The target is transcription elongation factor GreA from the Patescibacteria group: MQTPKRKSEQTRRYNDDDNYLTPEKIQELKNELERLEQQIRPKVVEDLTAAREMGDLSENAAYSYAKGRLAGIDRRLFEINEKLKNAIVIQRGAGENGAVCIGSTVTVRINNQERIFEITGSQETDPGSGRISHRSPVGSALLGHIIGDIVQIKITDHKVDYEIIKII

The starting design is an 87-residue minibinder: QLYIEEELDEKSATALLKKLASSDGNYVIPIEFKKLEDGTYSALFKVNLDGEEKYYLFITDDEDILFTFLIQAIELSWRGEEYRKNQ

Folding the sequences together gives this model.
């Protein structure tokens, strides 16, 4: 129970940071967690201990540096654990009744050109490669549609028709 | 009358969008796009990069490249708007 709510918690409710992650991203985070816990953090703690034992002006700078690194590592560990705790795994493929859902790869026709979009969570977008958020203008407009549907997307004061020709 | 910071080709426009994507506080606002009399396409957009607002013009003779750019720009515009809502 939280009273009062922290500002970061309010921001998260309005932020597009969603909890949808691909299995590949989840494994990537697990690998990073293991490296930080098993390899990086113990070495930084060793450096911190050595710096404290030296006891001179060089030791002050080395100690401060190691202390800052450790704080950064612990912050990252907390972030990774929170992401993994809250993760909702993206199931690749078409949704119910063959409709576009998060995890779908959609081929559309725009004018005479085919374009491919992968609908994903907000943490794994790459618009240049066609990976777009399920909450973005293009992603949200495609959700729930089936092959053959024509979807209009507004760009400035123009509307562009996207015909869905393939969903996998 | 707008001062255009730079007229971009495909490589420089791609590099700019990549730089904008590197931080959630950066944003782009597509303003207009049109087909010019010589058959080329132009897209005018406003950029906020590391706190500096500037106007850029992207010019290409390939409609495919234009729409690829515009799709990326509207997605980044949306991301920037969502970031500003949560400040």
């Amino acid at each position: 129970m939280q009273t009062p709510k922290r500002k970061s918690e309010q921001t998260r409710r309005y932020n597009d940071d969603d909890n949808y992650l691909t299995p590949e991203k989840i494994q990537e985070l697990k690998n990073e967690l293991e490296r930080l816990e098993q390899q990086i953090r113990p070495k930084v703690v060793e450096d911190l201990t050595a710096a404290r034992e030296m006891g001179d002006l060089s030791e002050n700078a080395a100690y401060s540096y190691a202390k800052g690194r450790l704080a950064g590592i612990d912050r990252r560990l907390f972030e990774i654990n929170e992401k993994l705790k809250n993760a909702i795994v993206i199931q690749r493929g078409a949704g119910e009744n063959g409709a576009v859902c998060i995890g779908s790869t959609v081929t559309v026709r725009i004018n005479n050109q085919e374009r491919i979009f992968e609908i994903t969570g907000s943490q794994e977008t790459d618009p240049g490669s066609g990976r777009i958020s399920h909450r973005s203008p293009v992603g949200s407009a495609l959700l729930g549609h089936i092959i053959g549907d024509i979807v209009q997307i507004k760009i400035t004061d123009h509307k562009v028709d996207y015909e869905i020709i393939k969903i996998i | 009358q707008l001062y255009i910071e730079e007229e971009l080709d495909e490589k420089s426009a791609t590099a700019l969008l990549k730089k904008l994507a590197s931080s959630d506080g950066n944003y782009v606002i597509p303003i207009e796009f049109k087909k010019l009399e010589d058959g080329t396409y132009s897209a005018l957009f406003k950029v906020n990069l590391d706190g500096e607002e500037k106007y850029y013009l992207f010019i290409t003779d390939d409609e495919d490249i234009l729409f690829t750019f515009l799709i990326q720009a509207i997605e980044l515009s949306w991301r920037g708007e969502e970031y500003r809502k949560n400040q």

The binder lays its second helix across target strands carrying Q113, R115, F117, I132, I155 and V160, and against neighbouring P127, G128 and R135 to V138. Its second strand meets target I155 and H158. All structures and changes in binding here come from a computational assessment of predicted interfaces, and none is measured. Each variant edits the best binder so far, the parent.

## Variant 1

S23D changes a loop residue with no lasting target contact, F33P a strand residue against target I155 and H158, and T68D a hydrogen-bond partner of target R115. The model suggests that these edits lower affinity, so the parent stays. No reliable pose emerges. Proline may disturb the strand while removing aromatic packing, though its effect is not isolated.

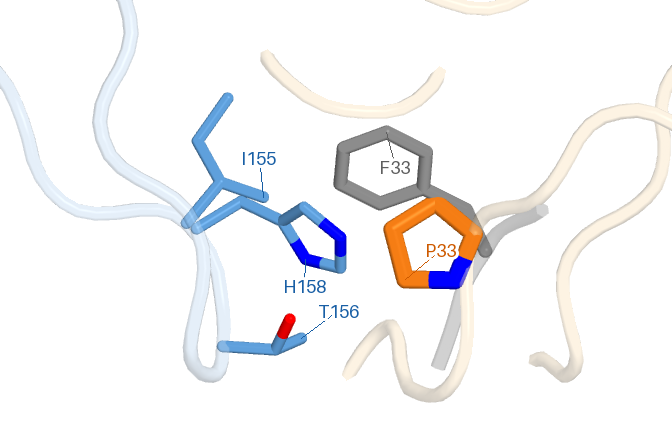
F33P overlaid on the parent's pose near target I155, T156 and H158, with the old side chain gray, the new orange and target residues blue. Throughout, dashed lines are the polar contacts of just the one model drawn; the text counts only contacts that most of the models share.

## Variant 2

D24P alters a loop residue without steady contacts, F67E replaces a ring on target V160, and T68D changes the partner of target R115. The binder bearing them is predicted to underperform the parent by far and is dropped. Its placement is uncertain, but burying a charge against valine is a plausible cost.

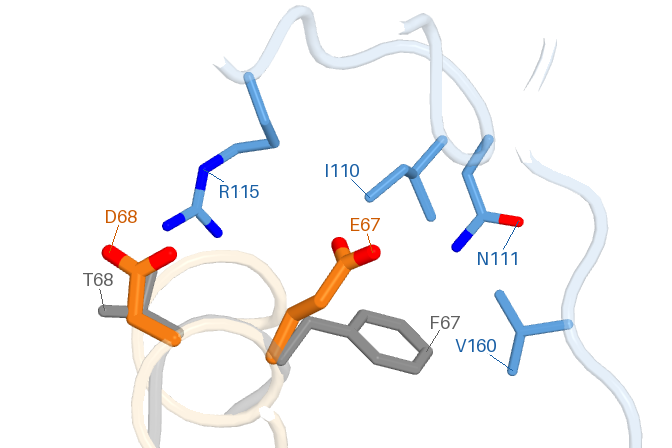
F67E and T68D on the parent's pose, near target R115 and V160.

## Variant 3

L70I and I74W change two residues resting on target I155, while W78K replaces the indole lying along target S133 and R135 to P137. After these edits, computed affinity is far lower, and the parent stands. The model cannot settle on a pose. Tryptophan may crowd position 74, and lysine would offer little of the indole's broad surface.

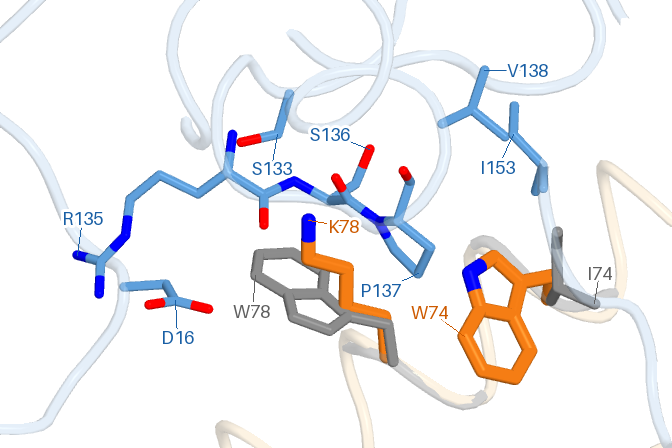
I74W and W78K on the parent's pose, near target R135, P137 and I153.

## Variant 4

The edits are Q72E, E75S and W78Y. Binder Q72 touches target P127 and G128, and W78 covers the patch around target R135. Binder E75 lies against target P127, I132 and V138, hydrogen-bonding to S136 and the V138 backbone. The predicted outcome is a large loss of binding, so nothing is kept. There is no dependable pose, but serine is probably too short to make the glutamate's bonds.

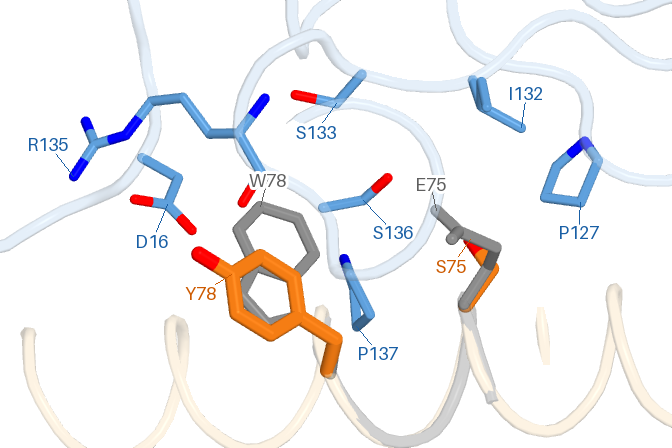
W78Y and E75S on the parent's pose, near target I132, R135 and S136.

## Variant 5

D64N changes a residue against target Q113, Q72Y one against target P127 and G128, and I74L one against target I155. The model's call is far better, and this becomes the parent.

Binder N64 adds a backbone hydrogen bond to target R115, L74 reaches target P137 as well as I155, and unedited F67 picks up target N111. Binder Y72 keeps the same partners, whose proline ring and exposed glycine backbone should suit a flat aromatic. Better packing is a reasonable inference, but no single edit can take the credit.

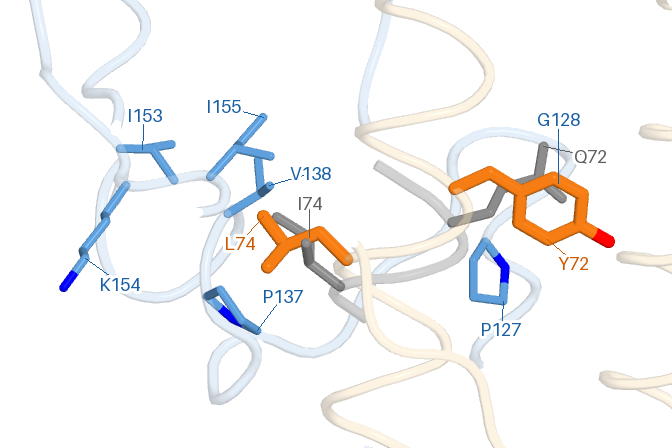
I74L and Q72Y with target P127, G128, P137 and I155.

## Variant 6

F67M changes the contact with target N111 and V160, I71N that with target F117 and Y162, and K85F a residue grazing target Y14. The model suggests that affinity ends up far lower, and the parent is retained. No pose is trustworthy, though I suspect that polar asparagine is a poor substitute for isoleucine against two aromatic rings.

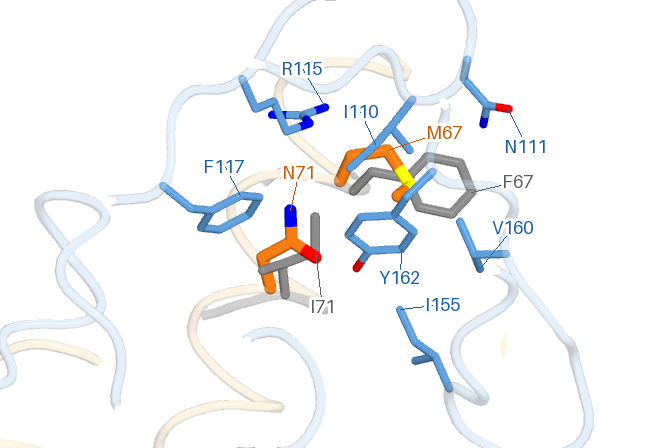
F67M and I71N on the parent's pose, near target F117, V160 and Y162.

## Variant 7

F67V shortens the side chain on target N111 and V160, T68A removes a hydroxyl beside target R115, and L70I moves a branch next to target I155. This binder falls far short of the parent in the prediction and is discarded. Binder V67 now touches target I110 instead, A68 loses the hydrogen bond and only brushes R115, and I70 still meets I155. The two smaller side chains probably leave this patch underfilled.

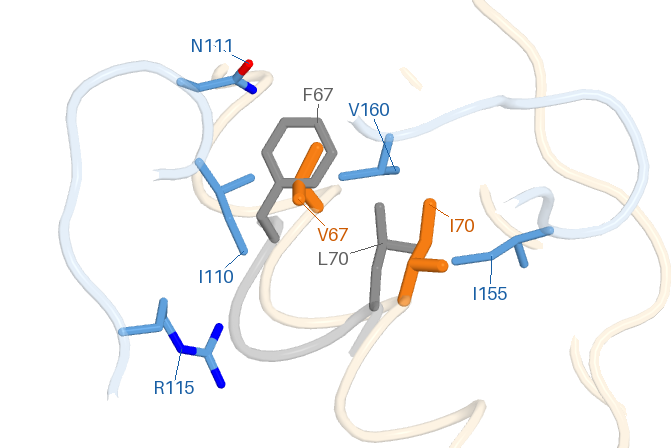
F67V and L70I with target I110, I155 and V160.

## Variant 8

K19E alters a first-helix residue without steady target contact, P30I a strand residue grazing target T156, and T68N the hydrogen-bond partner of target R115. After these edits, predicted affinity is higher, and all three are carried forward.

Binder I30 sits more fully against target T156, and N68 preserves the bond to R115, although binder N64 loses its backbone bond there. Isoleucine suits a strand better than proline, so both fold and packing may benefit.

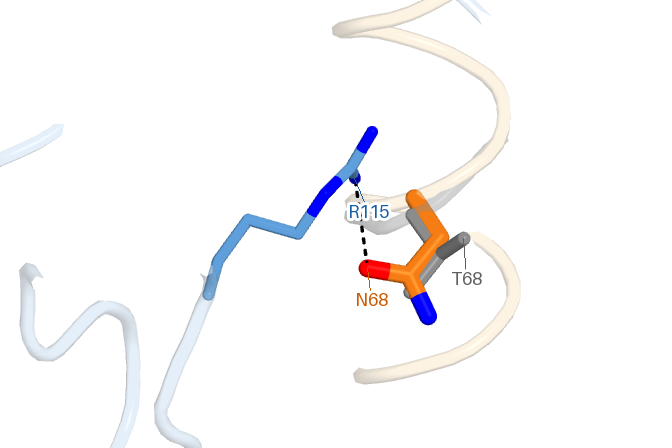
T68N beside target R115.

## Variant 9

E10D changes a first-helix residue with no regular target partner, I30V trims the contact with target T156, and F67M replaces the ring on target N111 and V160. The computed outcome is no real change in binding, so the parent stays. Binder V30 still meets T156, and M67 keeps V160 while losing N111. Both apparently supply enough nonpolar surface.

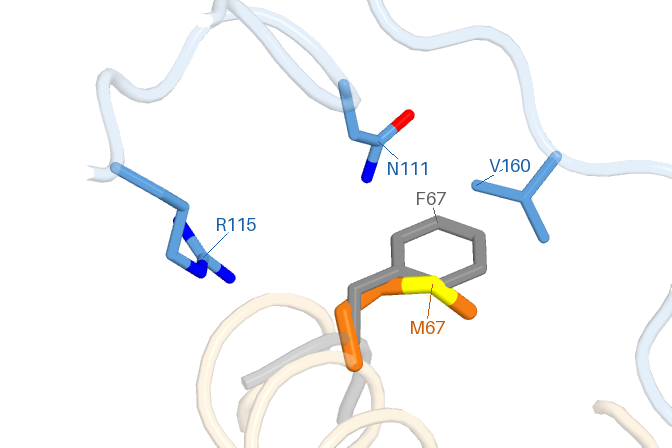
F67M with target N111, R115 and V160.

## Variant 10

L20I and I65A change residues in the first and second helices that lack steady target contacts, and F67M again replaces the ring on target N111 and V160. The prediction comes out better, making this the parent.

Binder M67 touches only V160, and neither I20 nor A65 engages the target, so the contacts do not explain the gain. Since F67M also appeared in the neutral variant 9, the other edits may help by adjusting the binder's own packing.

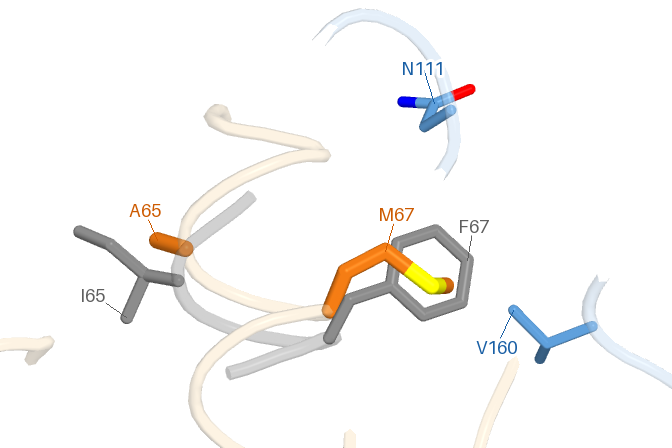
F67M and I65A with target N111 and V160.

## Variant 11

E63D and N86L change the hydrogen-bond partners of target N111 and N15, respectively, and M67F restores the ring on target V160. The model suggests that affinity stays about where it was, and the parent is kept. Binder D63 holds its bond, F67 adds target I110 and N111, and L86 merely grazes target Y14. Added packing may offset the lost bond, or neither may matter much.

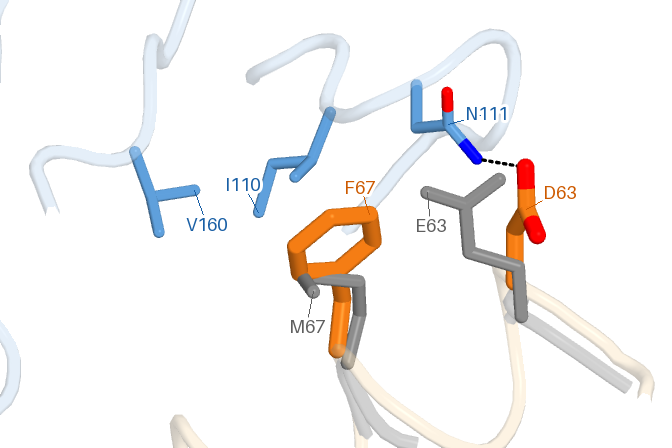
M67F and E63D with target I110, N111 and V160.

## Variant 12

Y72Q removes the ring on target P127 and G128, W78F shrinks the one along target S133 and R135 to P137, and K85L changes a residue brushing target T11. The resulting binder is predicted to do far worse than the parent and is set aside. It has no convincing pose. Losing aromatic surface at two sites is the likely cause, though their shares cannot be separated.

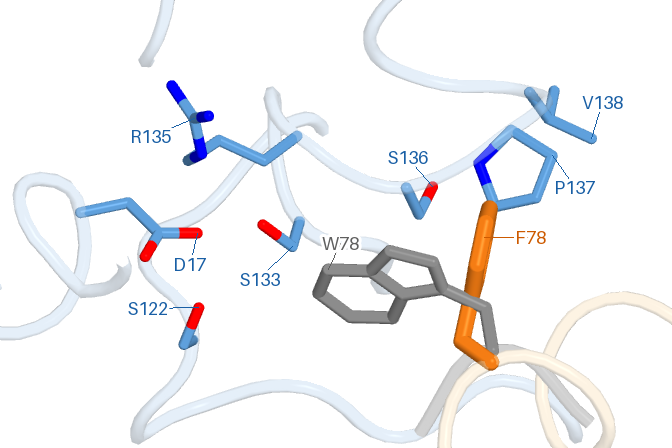
W78F on the parent's pose, near target S133, R135, S136 and P137.

## Variant 13

F33Y adds a hydroxyl by target I155 and H158, N64Q lengthens a residue bonded to target N112 and touching Q113, and I71N changes the contact with target F117 and Y162. Afterwards, modelled affinity is lower, so the parent remains.

Binder Y33 gains a backbone hydrogen bond to H158, while Q64 loses the N112 bond. Binder N71 bonds to Y162 and touches target R115 but leaves F117. The new hydrogen bonds apparently do not repay what is lost.

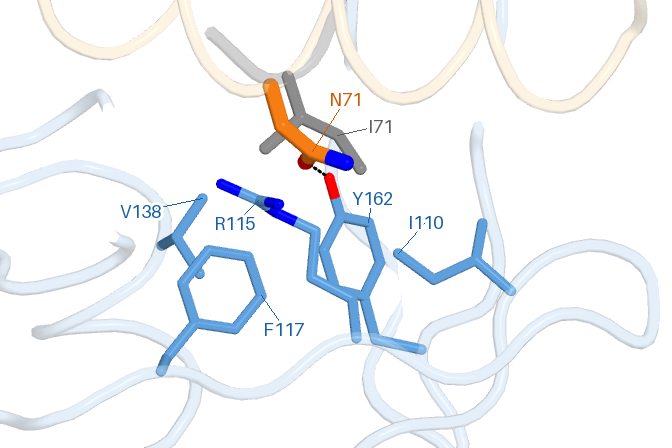
I71N with target R115, F117 and Y162.

## Variant 14

L74N changes the residue between target P137 and I155, E75N the one bonded to target S136 and V138, and K85E one skimming target T11. The expected result is a large loss of binding, and the edits are dropped. Binder N74 keeps only I155, N75 touches only target I132, and E85 has no steady partner. Nearby contacts shift too, but the missing leucine packing and glutamate bonds probably dominate.

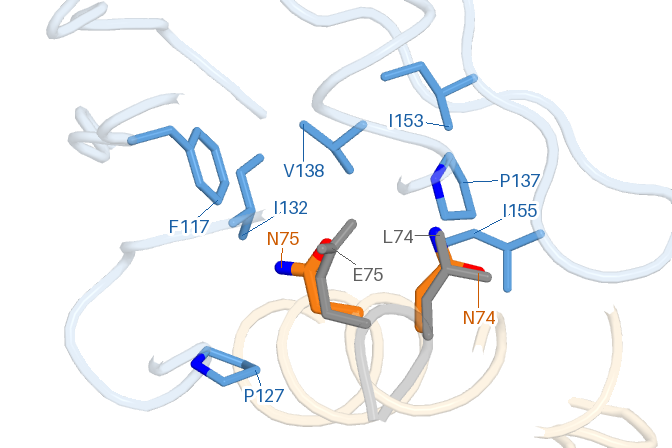
E75N and L74N with target I132, P137, V138 and I155.

## Variant 15

N64P replaces the partner of target N112 and Q113, L74K the leucine on target P137 and I155, and E82L a residue without lasting contact. The computed verdict is far worse, leaving the parent in place.

Binder P64 loses the N112 bond, and L82 just reaches target D16. Binder K74 keeps P137 and bonds to the target K154 backbone, but gives up I155. A charge in this nonpolar spot is probably costly, and proline may add to the loss.

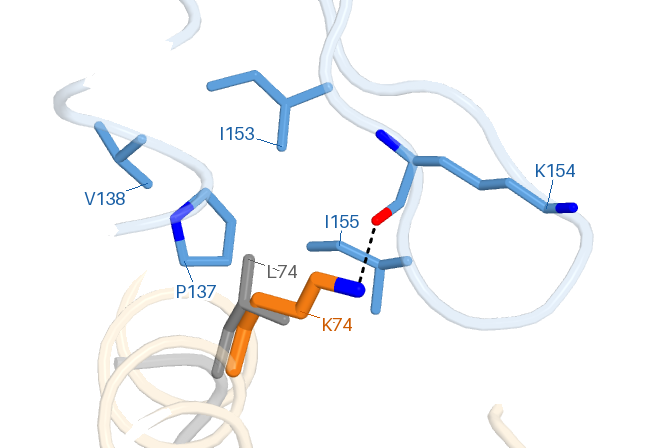
L74K with target P137, K154 and I155.

## The final design and what the target wants

The best design is variant 10: QLYIEEELDEKSATALLKEIASSDGNYVIIIEFKKLEDGTYSALFKVNLDGEEKYYLFITDDENALMNFLIYALELSWRGEEYRKNQ

It carries K19E, L20I, P30I, D64N, I65A, F67M, T68N, Q72Y and I74L. It is predicted to bind far better than the start, with a confidently modelled interface.

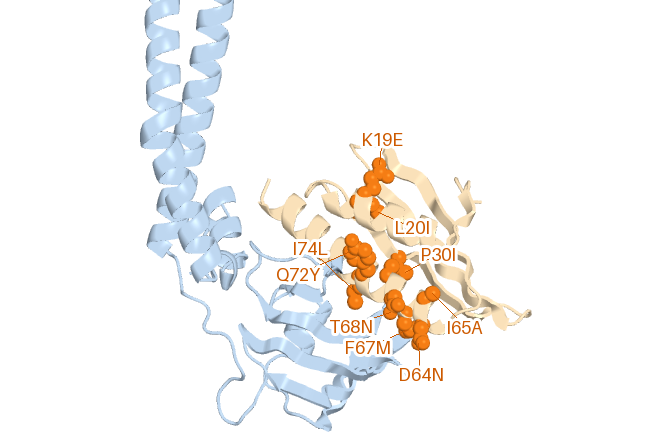
The final complex, with the target pale blue, the binder pale orange and side chains that differ from the start as orange spheres.

The predictions favor a helix with a nonpolar face: methionine or phenylalanine at binder position 67 on target V160, I71 on target F117 and Y162, and L70 and L74 around target I155, with L74 also reaching P137. Beside these, they favor binder E75 bonding to target S136 and the V138 backbone, flanked by broad aromatics, Y72 over target P127 and G128 and W78 along target R135 to P137.

At the rim, binder N64 and N68 suit the polar target residues N112 and R115, while strand residues I30 and F33 cover target T156, I155 and H158. The predictions disfavor variants with charged or small side chains at binder position 67, polar ones at 71 or 74, shorter ones at 75 or 78, aspartate or alanine at 68, or proline at 33. Because the edits came in groups, each preference is an inference, but trading nonpolar packing for an extra hydrogen bond repeatedly fares poorly in the model.